# A minibinder series against a phage gp6-like head-tail connector protein

The target is a phage gp6-like head-tail connector protein from Fusobacteriaceae: MIDLTKTKEYLRIDESDEDNFIEMLIEFSKEEIANSTGVTFDSGGSFKTYELAQLIIITDRYENRGSQDLEFKPNNILSSLYTKLKYSDLNV

The starting design is an 86-residue minibinder: SEERRLRLEALDLLEDIMMRAGGDPRGQWAKDAHAALVGPPSLATYREALTQMRAARRRQPTDDPVIERLGDETERLIERLIALRQ

In silico complex, binder last:
């Protein structure tokens, strides 16, 4: 399951100044995936596809942190990961 | 089925590549290939994915030997998918 340490490694962040913000983004990503797919952290949070979806959401929000009036919209890769999550191990 | 197994294996490798590459734009081909392979399976889809993946990788190779090795393995899986449909 991803945590603060794994997320910071993915983002290439060495500092601790934004740890609380990043933890908030981790929680946001769980809500976003549940809203978009019906897959909850409790049911799917250990799957590689779920973890990668979280990291992509977190990266988008972190890189756009100064644009708080922008609505989060899934991109092409996130839609691809969502498709895989919705159908478990299914080939679509 | 063998096709289903190979598609899932290729998608898993592409996700490993995306996880390791992070935001590096030289890994965009893995995201593009993932989007292609998650969609409806077809010979045309597989051929296009392989063609685009090879072109992108030649244009912008990474310095990461793990990423390059995973990319090579993914191409071999897609070649096997193509073979199943011929």
């Amino acid at each position: 399951m991803i945590d603060l340490t794994k997320t910071k490694e993915y983002l290439r962040i060495d500092e601790s100044d934004e740890d609380n913000f990043i933890e908030m983004l981790i929680e946001f990503s769980k809500e976003e995936i549940a809203n978009s797919t019906g897959v909850t952290f409790d049911s799917g949070g250990s799957f590689k596809t779920y973890e990668l979806a979280q990291l992509i959401i977190i990266t988008d929000r972190y890189e756009n942190r100064g644009s708080q009036d922008l609505e989060f919209k899934p991109n092409n890769i996130l839609s691809s990961l969502y498709t895989k999550l919705k159908y478990s191990d299914l080939n679509v | 089925s063998e096709e289903r197994r190979l598609r899932l294996e290729a998608l898993d490798l592409l996700e490993d590549i995306m996880m390791r590459a992070g935001g590096d734009p030289r890994g965009q081909w893995a995201k593009d290939a993932h989007a292609a392979l998650v969609g409806p399976p077809s010979l045309a889809t597989y051929r296009e994915a392989l063609t685009q993946m090879r072109a992108a990788r030649r244009r912008q190779p990474t310095d990461d030997p793990v990423i390059e090795r995973l990319g090579d393995e993914t191409e071999r899986l897609i070649e096997r998918l193509i073979a199943l449909r011929q």

The site on the target is mostly helical. Leu52, Leu55, Ile77 and Leu81 offer a hydrophobic surface, accompanied by the hydroxyl groups of Thr49 and Ser80 and the positive charges of Lys48 and Lys84. From its first helix, the starting binder sets Met18 and Met19 against the hydrophobic surface and pairs Asp12, Glu15 and Asp16 with the lysines. Its second helix brings Lys31, His34 and Val38 to the target stretch running from Ile77 to Thr83.

All structures and outcomes described here are predictions, with no binding measurements behind them. Each mutant is compared with the incumbent, the best design up to that point.

## P41L

Replacing Pro41, in a binder loop, with leucine leaves the ranking essentially unchanged. Neither residue keeps a steady contact with the target. Elsewhere, binder Leu8 gains contact with target Val92, while binder Val38 loses contact with target Ser80. These shifts bring no net advantage, and the starting design remains the incumbent.

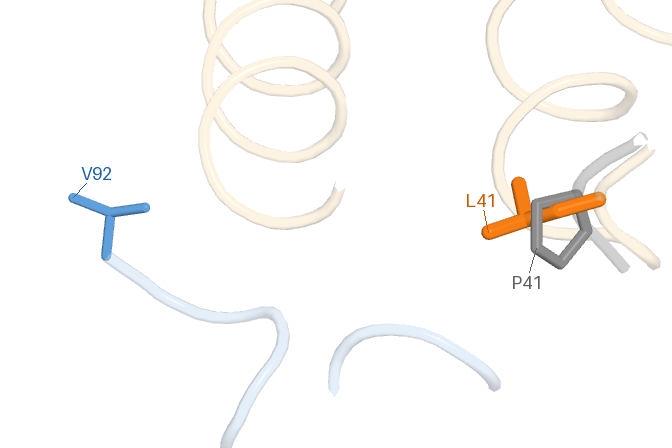
P41L is shown with target Val92, with the old side chain in gray, the new one in orange and the target in blue. Only one of the repeated predictions is pictured each time, with dashes for its possible hydrogen bonds; the text follows the consensus of the predictions, so the two can differ.

## E15F

The predicted effect of E15F, in the binder's first helix, is strongly negative. Glu15 lies against target Lys48, Thr49, Leu52, Leu81 and Lys84, forming a hydrogen bond with Thr49 and a salt bridge with Lys84. With phenylalanine there, the binder cannot be placed reliably on the target. An aromatic ring might suit the leucines, but it probably fits poorly and leaves the polar partners unsatisfied. Glutamate stays.

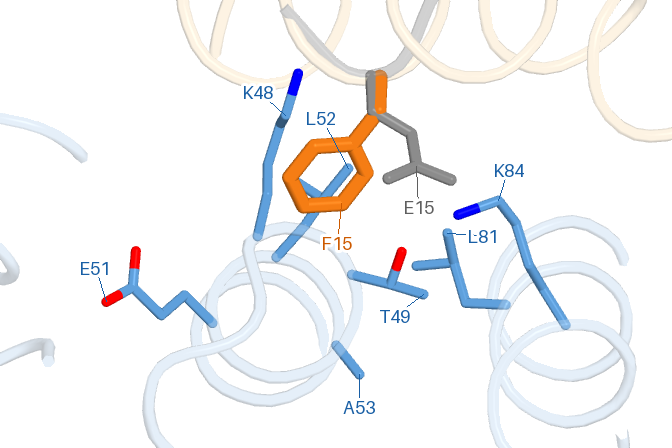
E15F is laid onto the incumbent's pose among target Lys48, Thr49, Leu52, Leu81 and Lys84.

## H34S

With serine in place of His34 on the second helix, the mutant ranks far lower. The histidine rests against target Ile77, Ser80 and Leu81, and both its side chain and its backbone hydrogen-bond to Ser80. The serine mutant has no well-defined binding arrangement. Serine can form hydrogen bonds too, but it likely lacks the reach and the packing surface of the imidazole ring, so His34 is retained.

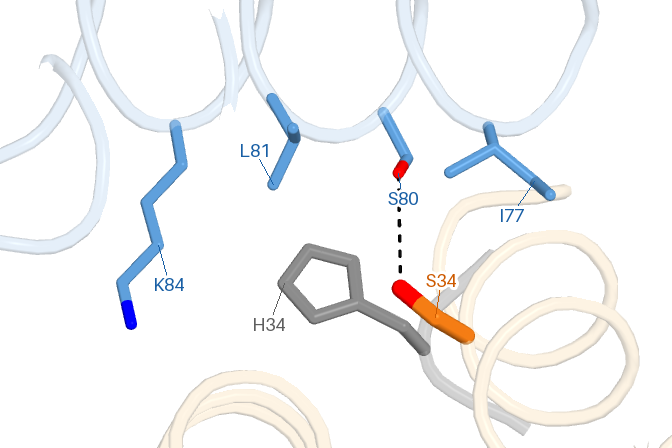
H34S appears with target Ile77, Ser80, Leu81 and Lys84.

## R7I

R7I, on the first helix, is neutral in the ranking. Binder Arg7 has no lasting partner on the target, and isoleucine finds none either. Exchanging a charge for a branched hydrocarbon seems to matter little at this position, and the edit is not carried forward.

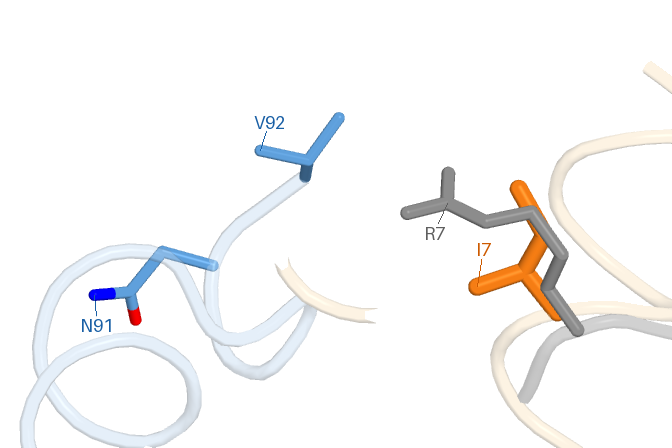
R7I is drawn with target Asn91 and Val92.

## D12Q

Changing the binder's Asp12 to glutamine has a negative predicted effect. This first-helix aspartate forms a salt bridge with target Lys84, and its backbone hydrogen-bonds to target Lys48. The mutant's position on the target is uncertain, so no replacement contacts can be assigned. Glutamine remains polar but is longer and uncharged, which plausibly makes it a poorer match for the lysines. The incumbent stands.

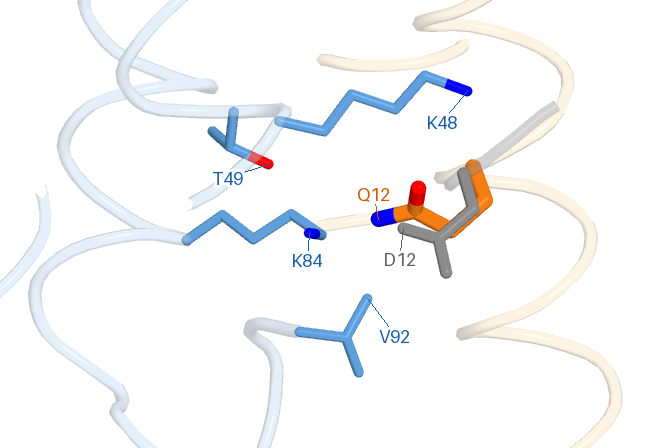
D12Q is shown with target Lys48, Thr49, Lys84 and Val92.

## G23P

The G23P mutant, altered in the loop after the first helix, ranks far higher. Binder Gly23 makes no consistent contact with the target, whereas Pro23 sits against target Tyr10. Proline rings often associate favorably with aromatic rings, and proline also restricts a backbone that glycine leaves flexible. Either property could contribute, and this edit does not separate them. The mutant becomes the incumbent.

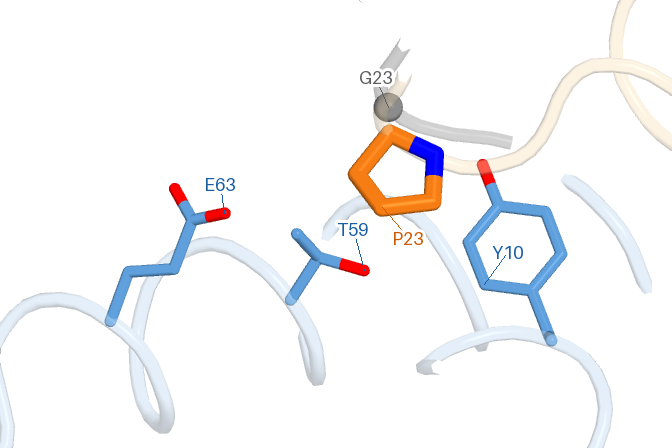
G23P is seen with target Tyr10, Thr59 and Glu63.

## D12I

Isoleucine at binder position 12 carries a large negative predicted effect. In the current incumbent, Asp12 engages target Lys48 through a backbone hydrogen bond; after the edit, no dependable binding geometry emerges. Isoleucine has the same backbone groups, so that bond alone does not explain the result. Loss of charge near the target's lysines, or awkward branching close to the helix backbone, may be responsible. The edit is dropped.

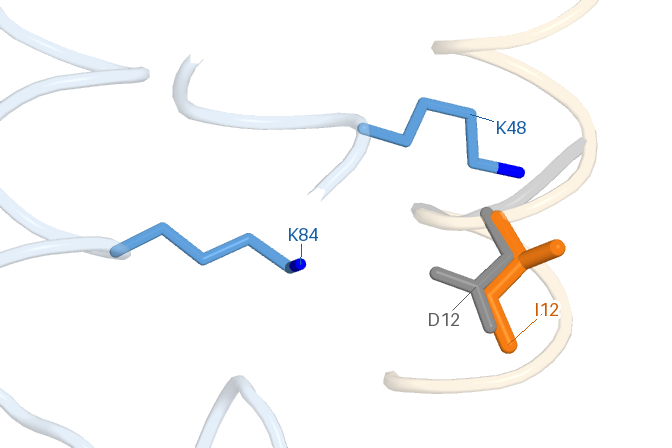
D12I is overlaid on the incumbent's pose beside target Lys48 and Lys84.

## R20K

Exchanging Arg20 for lysine on the binder's first helix makes no appreciable difference to the ranking. In the incumbent this arginine only grazes target Arg12, and lysine does the same. The edit preserves both the positive charge and the marginal contact, and the incumbent keeps its arginine.

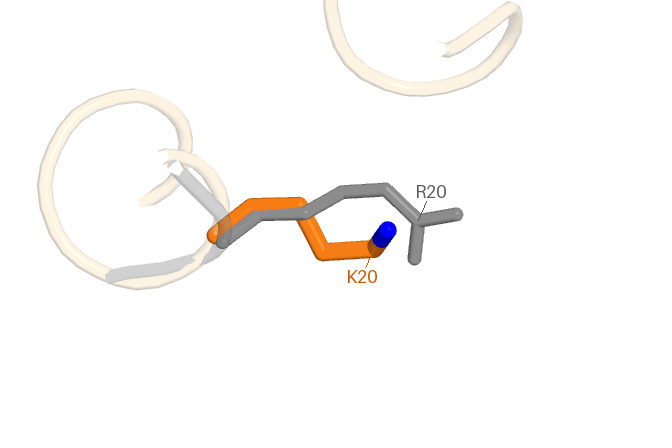
R20K is shown with no target residue near enough to be drawn.

## M19E

M19E, also on the first helix, ranks far below the incumbent. Binder Met19 lies across target Leu52 and Leu55, while glutamate retains only Leu52. The losses extend along the binder helix: Asp12 gives up its backbone hydrogen bond to target Lys48, Glu15 loses its packing with that lysine, and Met18 parts from target Ile77. A carboxylate is costly to remove from water, and placing it against leucines probably disturbs the seating of the helix. Methionine is kept.

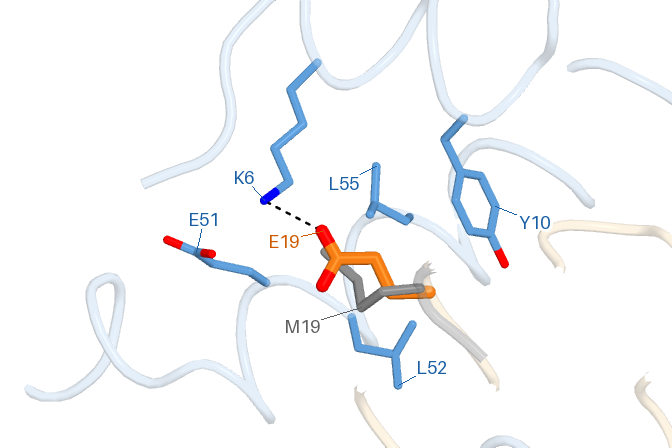
M19E appears with target Lys6, Tyr10, Glu51, Leu52 and Leu55.

## T62I

For T62I, in a binder loop, the predicted effect is positive. Neither threonine nor isoleucine makes sustained contact with the target, so the contacts do not explain the gain. An influence on the binder's own fold is possible but unproven. The edit joins G23P in the new incumbent.

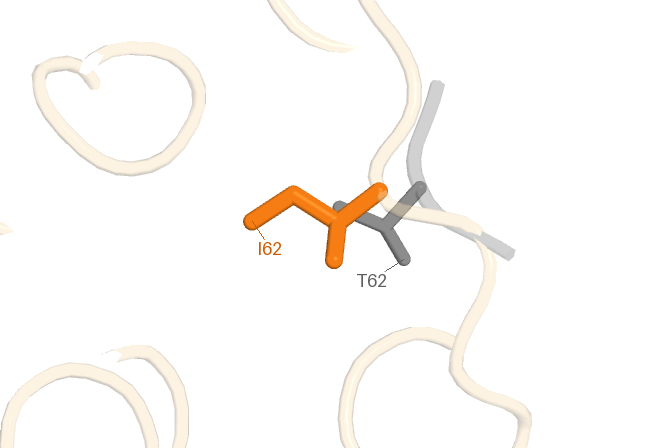
T62I is pictured with no target residue within drawing range.

## D12W

When tryptophan replaces binder Asp12, the design ranks far lower. The aspartate's backbone hydrogen-bonds to target Lys48, but the mutant yields no trustworthy model of the complex. The bulky indole may be hard to accommodate. Glutamine, isoleucine and tryptophan differ widely in shape, yet all remove a negative charge, suggesting that a small acidic residue suits this position. Asp12 stays.

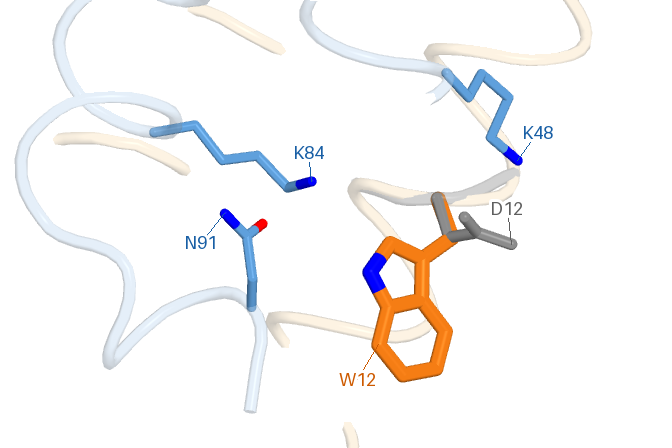
D12W is placed on the incumbent's pose with target Lys48, Lys84 and Asn91.

## G22P

Proline in place of Gly22, next to the binder's Pro23, has a strongly negative predicted effect. The loop glycine only brushes target Tyr10, and proline makes fuller contact with it, so contact alone would suggest the opposite result. Perhaps position 22 needs backbone angles that proline cannot adopt, or consecutive prolines constrain the loop too much. The incumbent retains glycine.

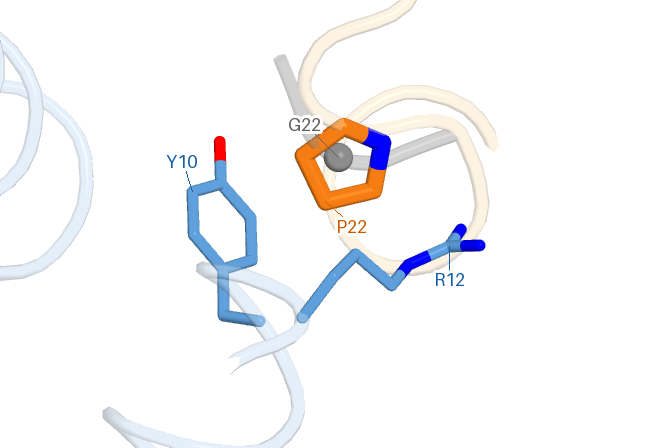
G22P is drawn with target Tyr10 and Arg12.

## L8E

The first-helix mutant L8E ranks about level with the incumbent. Binder Leu8 leans on target Leu90, whereas glutamate has no stable partner. That hydrophobic contact, near the end of the target chain, therefore appears dispensable. With no gain from the edit, leucine remains.

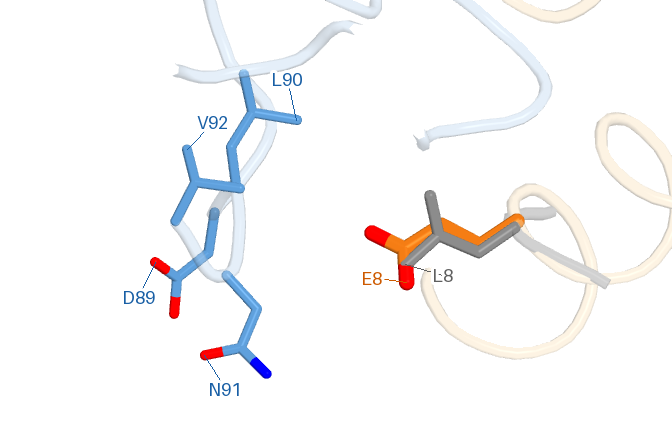
L8E is shown with target Asp89, Leu90, Asn91 and Val92.

## A35V

Enlarging Ala35 to valine on the binder's second helix moves the design higher in the ranking. Alanine scarcely reaches target Asn76 and Ser80, while valine settles against Asn76. Even a polar residue offers surface for packing, and the added methyl groups probably improve the fit there. The gain comes although target Lys48 loses its hydrogen bond to the backbone of binder Asp12 and its packing with binder Glu15. A35V is carried forward with G23P and T62I.

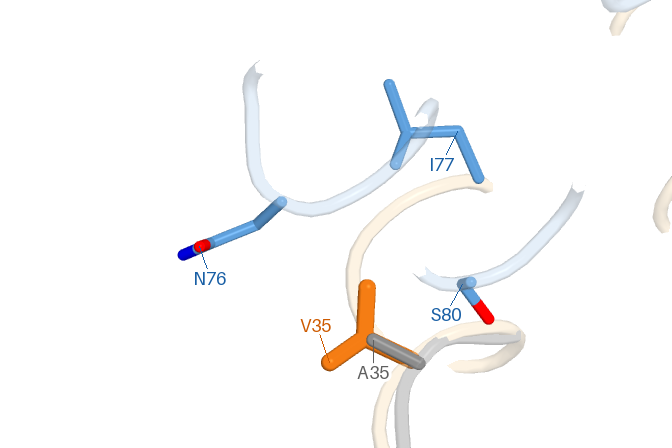
A35V is seen with target Asn76, Ile77 and Ser80.

## R4Q

R4Q, near the start of the first helix, has a negligible predicted effect. Binder Arg4 lies against target Asp89 and forms a salt bridge with it, whereas glutamine makes only glancing contact. Meanwhile, binder Asp12 and Glu15 recover their contacts with target Lys48. These changes may offset each other, or the salt bridge may contribute little. The incumbent is unchanged.

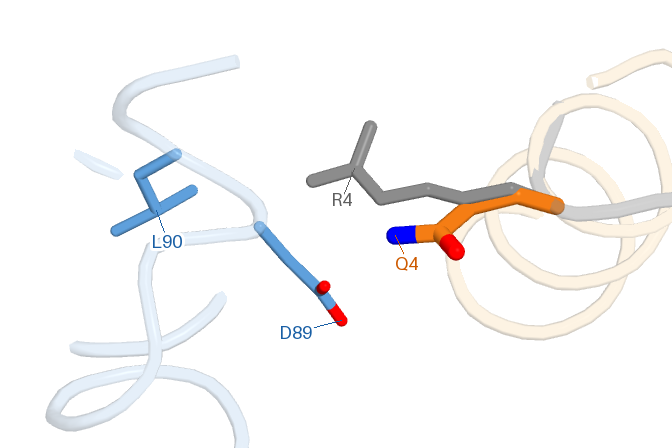
R4Q appears with target Asp89 and Leu90.

## L8D

With aspartate replacing binder Leu8, the ranking holds roughly steady. As with glutamate, the contact with target Leu90 disappears. Binder Asp12 switches its salt bridge from target Lys84 to Lys48 and regains its backbone hydrogen bond there, and binder Glu15 again meets Lys48. Position 8 thus tolerates either acidic residue without benefit, and the edit is not adopted.

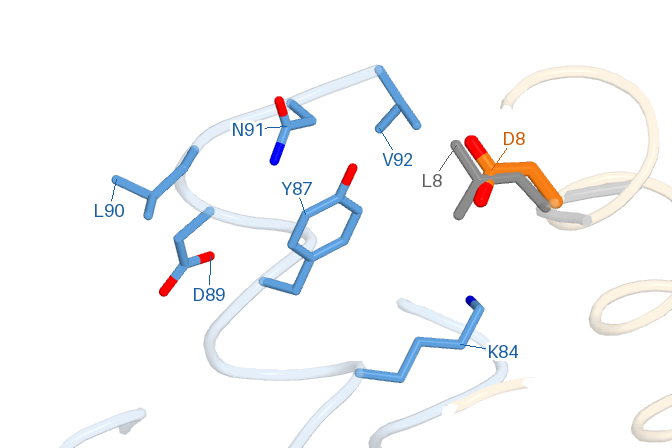
L8D is drawn with target Lys84, Tyr87, Asp89, Leu90, Asn91 and Val92.

## G23P/A35V/T62I

The best design of the series carries G23P/A35V/T62I, ranks far higher than the start and has a confidently predicted interface.

Its sequence is: SEERRLRLEALDLLEDIMMRAGPDPRGQWAKDAHVALVGPPSLATYREALTQMRAARRRQPIDDPVIERLGDETERLIERLIALRQ

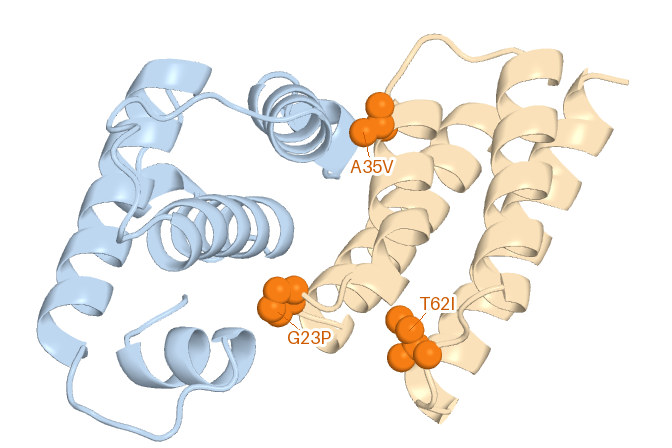
The whole final complex shows the target in pale blue and the binder in pale orange, with side chains that differ from the start as orange spheres.

## What this target wants from a binder

The predictions favor a first helix that combines acidic and hydrophobic side chains. In the final model, binder Glu15 bonds to target Thr49 and Lys84, while binder Asp12 and Asp16 pair with target Lys84 and Lys48, respectively. Binder Met18 and Met19 together cover target Leu52, Leu55 and Ile77. The roles of Asp16 and Met18 rest on modelled contacts alone, since neither is varied.

On the second helix, the preference is for histidine at 34, which both packs and hydrogen-bonds around target Ser80, and valine at 35 against target Asn76. In the loops, the favored binder residues are glycine at 22, proline at 23 against target Tyr10 and, for reasons that remain unclear, isoleucine at 62.

Binder positions 4, 7, 8, 20 and 41 tolerate the substitutions tried. The predictions argue against replacing the acids at 12 and 15 with larger neutral residues, shortening His34 to serine, putting a carboxylate at 19 against the target's leucines, or introducing proline at 22.